Side-chain substitutions in a minibinder against ThiS

An exposed stretch of β-sheet poses a mixed chemical problem: a binder must accommodate nonpolar side chains, charged groups and backbone amides lying side by side. The site on the Staphylococcus sulfur carrier protein ThiS is such a surface, made of strands and adjoining loops. Every structure and binding outcome here comes from computation, and none from measurement.

Target sequence: MVNTKEVSLMNLNINGDAFEIDRLMTIAELIECLEIEGKRIAIELNGQVIKRSLWPTYTLSDNDQIEILEFVGGG

Starting binder, a helical design of 86 residues: SDDEDERIIQNFRNFFDRIADRIKRLKKAKKKAKSKDKKKDLKRKIKQEQRVFEEMGDIVDEMVEDEPEAVRNAWREVKDYVRSLQ

Computed backbone of the complex, before any changes:
Amino acid sequence: MVNTKEVSLMNLNINGDAFEIDRLMTIAELIECLEIEGKRIAIELNGQVIKRSLWPTYTLSDNDQIEILEFVGGG
Amino acid sequence: SDDEDERIIQNFRNFFDRIADRIKRLKKAKKKAKSKDKKKDLKRKIKQEQRVFEEMGDIVDEMVEDEPEAVRNAWREVKDYVRSLQ
């Protein structure tokens, strides 16, 4: 029986929590996956602020440490 | 609403507290370090975190630009508070 974990590509840490993804993703794709693409957000990745203009082309790597600041202006 | 404003400010405080906490831990490690090379490396990391704080703060400044004065004033208070922890 094939090990089901072979479909997993990498693990991320997002705001201190483990998050597993099963394909190569950019930051923009991660934001879509988290369903926050319509919100005002800021991204720190591995100790660096990543500008919004870079999100569509910035490819995530295994064990990336990501802090997401999200503006929650909606009651 | 006042409840929404409070949630926004708490979210900013929580996020920036994590950065301040990282800086605090790095400063503590630098104080304990025996090697000149290790102290130099930790000083560089502290400066990197301080730059993150300022860059993220600038982003939040833009985020709240169109918000009511109460929100902008509360954000300024968060910035001052977090800077006092560093």

Each trial makes substitutions in the best binder so far, called the reference.

Trial 1 combines Phe15Ser, Met56Gln and Asp58Glu. Phe15, in helix 1, rests on target Glu67, Ile68 and Leu69. In helix 2, Met56 covers target Ala42, Ile43, Glu44 and Val49, while Asp58 has no lasting contact. Predicted binding moves sharply downward, and no reliable pose emerges. Making two nonpolar contacts polar is a likely cause, although the three effects cannot be separated.

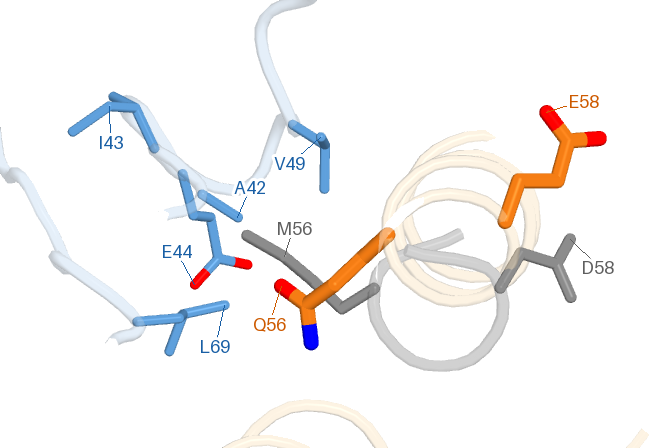
Met56Gln and Asp58Glu, with old side chains gray, new ones orange, and target Ala42, Ile43, Glu44, Val49 and Leu69 blue. Only one of the repeated predictions is pictured each time, with dashes for its possible hydrogen bonds; a bond that most other predictions lack is treated as absent in the text.

Trial 2 makes Val60Thr in helix 2, where valine only grazes target Leu69. Against the reference, modelled binding is about equivalent, and the substitution is not kept. Threonine meets target Phe71, and binder Phe16 and Met56 reach target Leu69, but binder Phe12 loses both of those partners. The gains and losses may cancel.

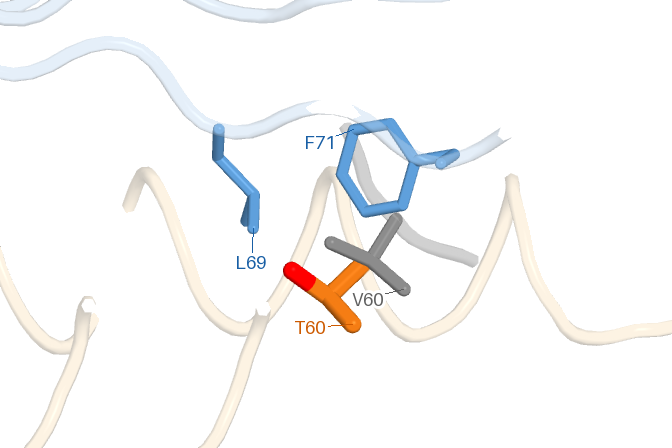
Val60Thr beside target Leu69 and Phe71.

Trial 3 makes Ile8Leu in helix 1, where isoleucine lies against target Phe71 and Gly73. Placed in the reference, it shifts predicted binding unfavorably. The binder's placement becomes uncertain. Since the two residues are isomers, side-chain shape probably matters here beyond hydrophobicity alone.

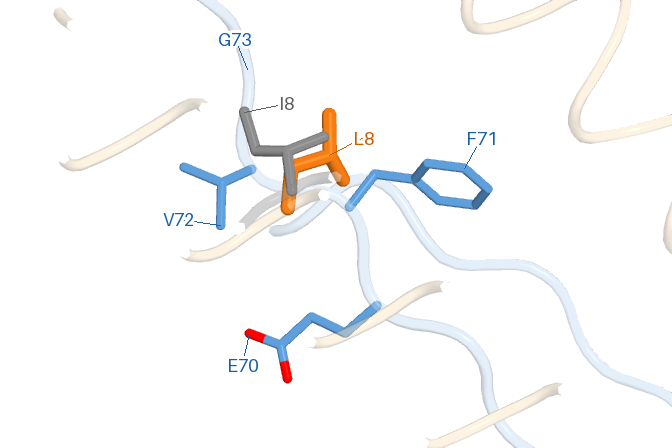
Ile8Leu with target Glu70, Phe71, Val72 and Gly73.

Trial 4 makes Glu55Val in helix 2, where glutamate leans on target Val49. The variant is expected to come out behind the reference. There is no dependable pose to explain why, but a nonpolar neighbor on the target evidently does not guarantee that a nonpolar residue helps.

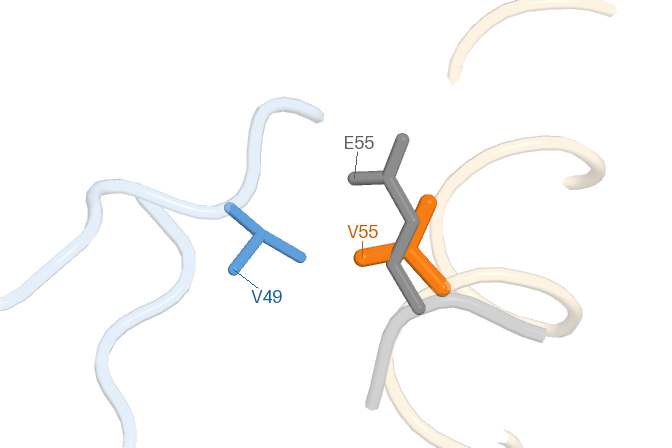
Glu55Val opposite target Val49.

Trial 5 makes Phe15Met, replacing the ring that lies across target Glu67, Ile68 and Leu69. The computed change in binding is a decrease, and the complex is poorly defined. Methionine remains hydrophobic, but its flexible chain probably cannot reproduce the broad, rigid face that phenylalanine offers this strand.

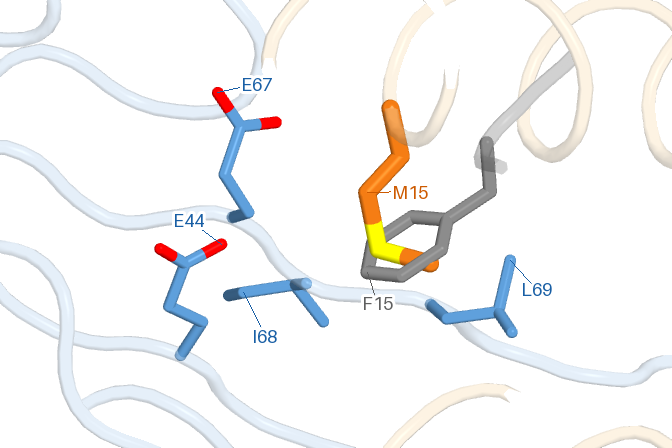
Phe15Met among target Glu44, Glu67, Ile68 and Leu69.

Trial 6 makes Ile8Gln, again replacing the isoleucine on target Phe71 and Gly73. The binder is predicted to grip more tightly, and this variant becomes the reference. Glutamine touches target Phe71 and Val72 and hydrogen-bonds to the latter's backbone. Binder Val64 and Val71 also reach target Phe71, although binder Asn11 loses its bond to the target Glu70 backbone. The amide plausibly helps by pairing with exposed loop backbone, which a hydrocarbon side chain cannot do.

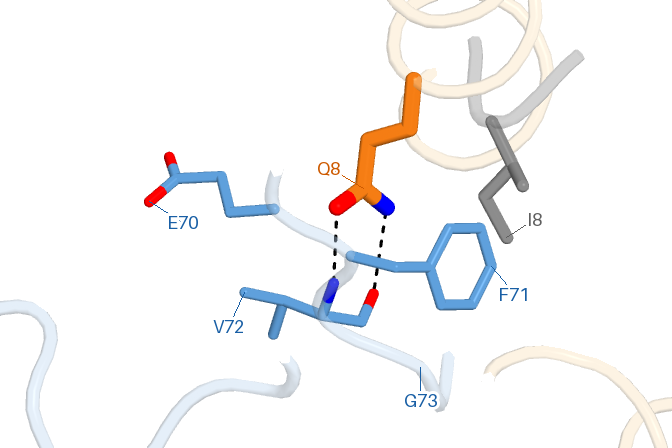
Ile8Gln with target Glu70, Phe71, Val72 and Gly73.

Trial 7 makes Met63Tyr in helix 2. Methionine touches target Arg40, Ile41, Ala42 and Phe71 and has a backbone hydrogen bond with that arginine. Predicted binding moves in neither direction, so the reference stands. Tyrosine adds a hydrogen bond to the target Ile41 backbone but leaves target Ala42, perhaps an even trade.

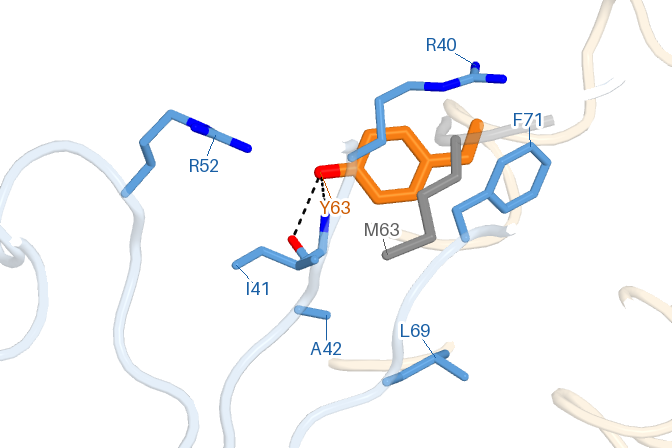
Met63Tyr near target Arg40, Ile41, Ala42 and Phe71.

Trial 8 combines Phe12Leu, Val52Lys and Glu55Leu. Phe12 in helix 1 contacts target Leu69 and Phe71, while Val52 and Glu55 in helix 2 touch target Glu44 and Val49, respectively. Modelled binding is weaker than that of the reference. Lys52 and Leu55 keep those partners, but Leu12 no longer reaches target Phe71, and binder Arg22 loses its salt bridge to target Glu44. Either loss could contribute.

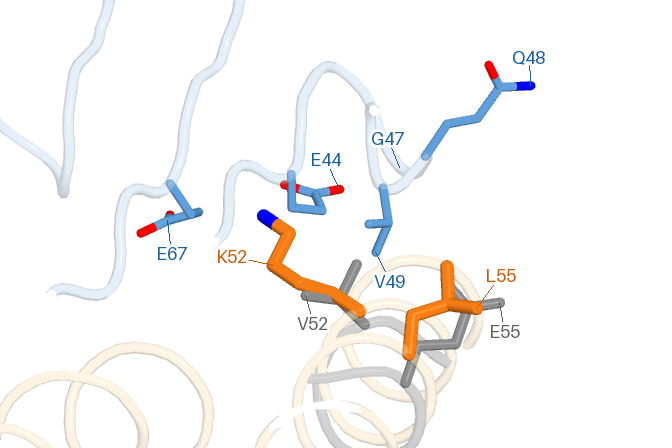
Val52Lys and Glu55Leu near target Glu44 and Val49, with the old binder overlaid on the new pose.

Trial 9 isolates Glu55Leu, at the contact with target Val49. In the reference, it causes a large unfavorable shift in predicted binding. Leucine still touches that valine, so the contacts do not explain the drop. With both valine and leucine faring poorly, glutamate's charge or polarity may matter. The drop exceeds that in trial 8, suggesting that the effect depends on accompanying substitutions.

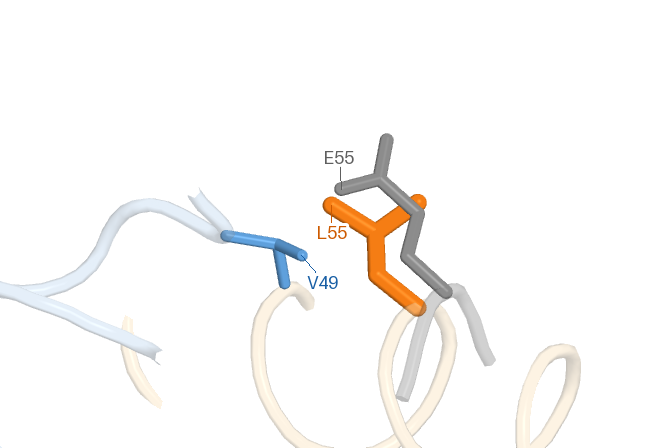
Glu55Leu opposite target Val49.

Trial 10 makes Gln8Val, replacing the residue that touches target Phe71 and Val72 and bonds to the latter's backbone. The variant is expected to fall far behind the reference. Valine retains only the contact with target Phe71, which binder Val71 now loses. A short side chain without an amide probably leaves the target loop less well anchored.

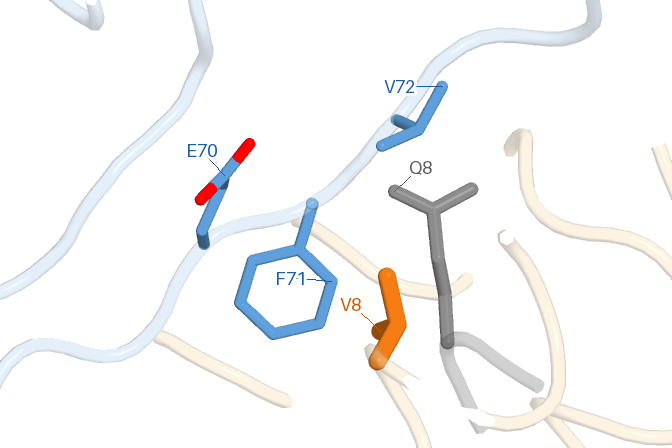
Gln8Val beside target Glu70, Phe71 and Val72.

Trial 11 combines Ile59Val, Met63Tyr and Val71Leu. Ile59 in helix 2 sits on target Ala42, Met63 spans target Arg40 to Ala42 and Phe71, and Val71 in helix 3 touches the same phenylalanine. Computed binding decreases. Val59 keeps its partner and Tyr63 gains hydrogen bonds to target Arg52 and the Ile41 backbone, but Leu71 has no lasting contact. Since Met63Tyr alone is neutral, the other substitutions or the combination probably account for the loss.

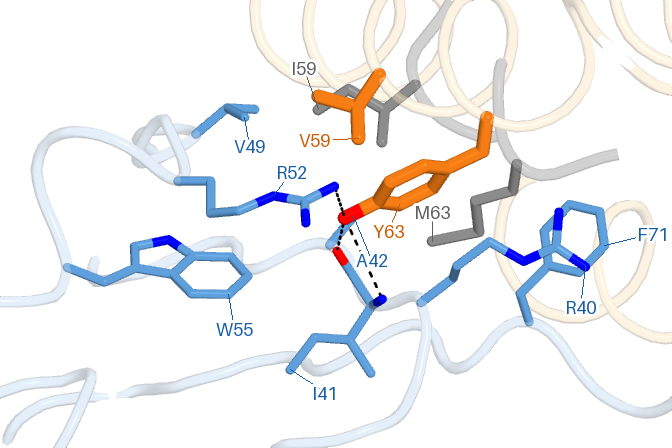
Met63Tyr and Ile59Val with target Arg40, Ile41, Ala42, Arg52 and Phe71.

Trial 12 combines Gln8Phe, Gln48Leu and Val52Lys. Gln8 bonds to the backbone of target Val72, Gln48 in helix 2 bonds to that of target Gly47, and Val52 touches target Glu44. The binder is predicted to grip far more loosely, with no trustworthy pose. Removing two amides that bond to backbone is a plausible cause, but no single substitution can be blamed.

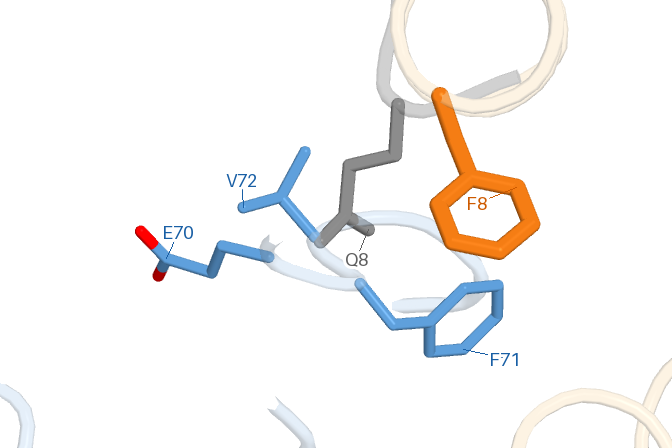
Gln8Phe beside target Glu70, Phe71 and Val72.

Trial 13 makes Met63His, replacing the methionine on target Arg40, Ile41, Ala42 and Phe71. Predicted binding moves sharply upward, and the variant becomes the reference. Histidine hydrogen-bonds to target Arg40 and stays against target Phe71. Some nearby packing disappears, but binder Glu4 and Arg7 reach target Val72, and binder Gln8 gains a bond to the target Glu70 backbone. A compact polar ring may suit the space between an arginine and an aromatic ring, letting helix 1 settle against the loop.

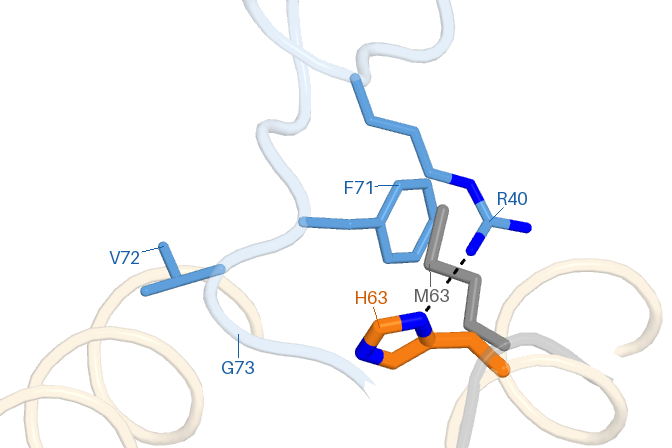
Met63His near target Arg40, Phe71, Val72 and Gly73, with the old binder overlaid on the new pose.

Trial 14 combines Gln50Phe, Val60Thr and Arg76Glu. Val60 now touches target Phe71, while Gln50 in helix 2 and Arg76 in helix 3 have no persistent target contact. Modelled binding is stronger than that of the reference, and all three are carried forward. Thr60 stays on target Phe71, while Phe50 and Glu76 remain off the interface. Binder Phe16 gains target Leu69, and binder Ile59 regains target Ala42. The benefit may be indirect, and its source is unresolved, since Val60Thr alone is neutral in the starting design.

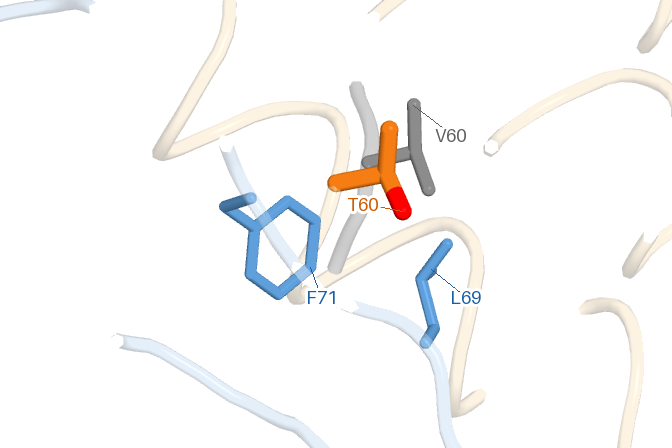
Val60Thr with target Leu69 and Phe71.

Trial 15 makes Arg22Lys in helix 1, where arginine forms a salt bridge with target Glu44. In the reference, it shifts predicted binding unfavorably. Lysine pairs with target Glu67 instead. Charge is conserved, so arginine's reach and forked tip probably matter for engaging target Glu44.

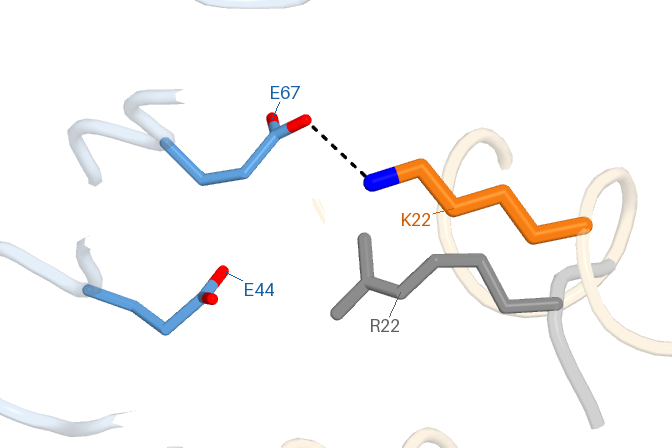
Arg22Lys with target Glu44 and Glu67.

Trial 16 makes Phe15Trp at the contact with target Glu67, Ile68 and Leu69. The variant is expected to finish far behind the reference. Tryptophan only brushes target Glu44, Glu67 and Leu69, and binder Phe16 loses that leucine. The larger ring seems unable to lie closely on the strand, which, together with the methionine result, suggests a specific fit for phenylalanine.

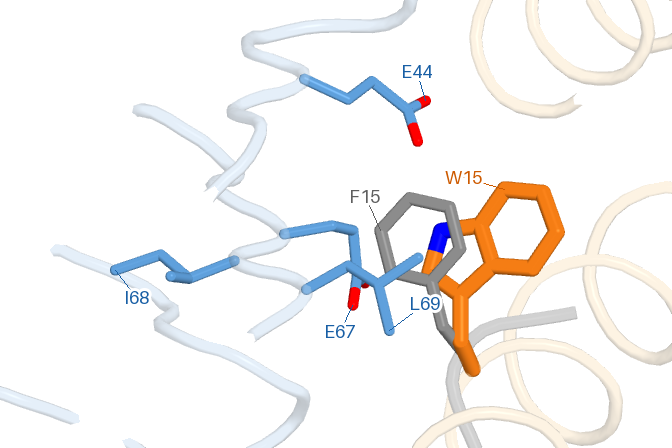
Phe15Trp among target Glu44, Glu67, Ile68 and Leu69.

Trial 17 makes His63Lys. In the current reference, histidine touches target Phe71 and hydrogen-bonds to target Arg40 and the Val72 backbone. The computed change in binding is a decrease. Lysine keeps the packing contact but loses both bonds and puts a positive charge near the arginine. Repulsion and lost hydrogen bonding probably both contribute.

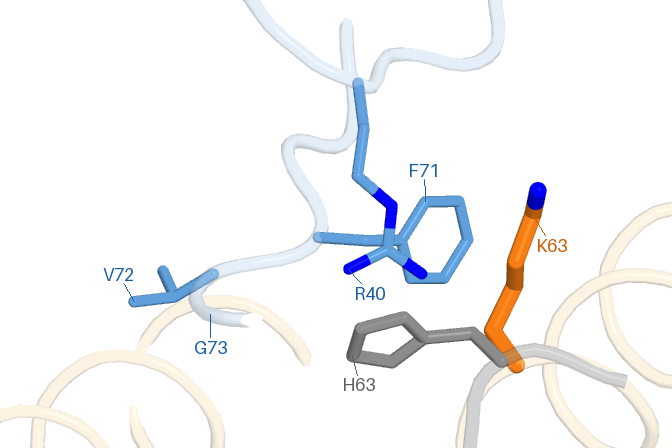
His63Lys near target Arg40, Phe71, Val72 and Gly73.

Trial 18 makes Val52Trp, where valine fits against target Glu44 and Gly47. The predicted grip is far looser than that of the reference. Tryptophan keeps only the glycine contact, binder Gln48 loses its bond to that glycine's backbone, and binder Ile59 leaves target Ala42. The added bulk may push helix 2 out of position.

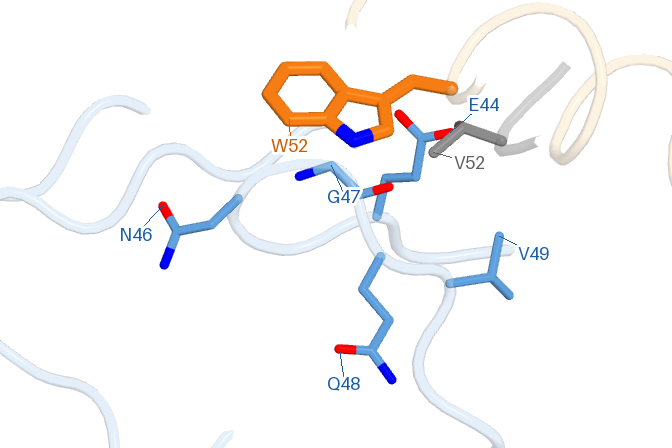
Val52Trp among target Glu44, Asn46, Gly47, Gln48 and Val49.

The best design is the reference from trial 14, carrying Ile8Gln, Gln50Phe, Val60Thr, Met63His and Arg76Glu. Its predicted binding is far better than that of the start, and its interface is modelled with confidence.

Final sequence: SDDEDERQIQNFRNFFDRIADRIKRLKKAKKKAKSKDKKKDLKRKIKQEFRVFEEMGDITDEHVEDEPEAVRNAWEEVKDYVRSLQ

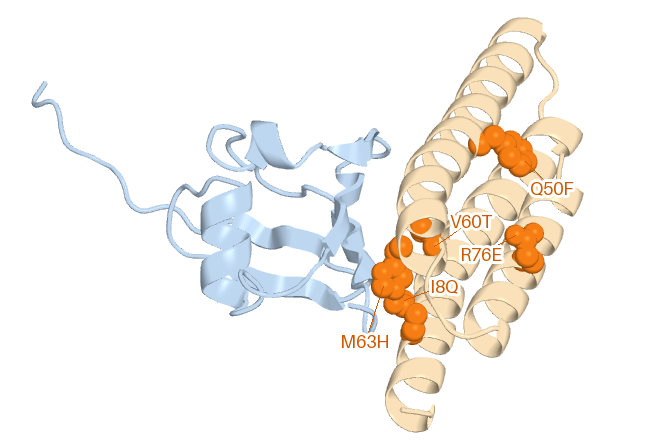
The final complex, with the target pale blue, the binder pale orange and side chains that differ from the start as orange spheres.

The predictions favor a binder that covers target Leu69 and Phe71 and flanks that nonpolar patch with well-placed polar groups. The clearest preferences are glutamine at binder position 8, bonding to the backbone of target Glu70 and Val72, and histidine at 63, linking target Arg40 and Phe71. Along the strands, they favor phenylalanine at binder position 15, arginine at 22 facing target Glu44, a small side chain such as valine at 52, and glutamate at 55. Binder Phe12, Met56 and Ile59 add nonpolar packing and Gln48 a bond to target backbone, though none is tested alone.

The predictions argue against a purely nonpolar residue at binder position 8, methionine or tryptophan at 15, lysine at 22 or 63, a bulky ring at 52, and valine or leucine at 55. On this surface, they favor close fit and hydrogen bonding over added size or hydrophobicity.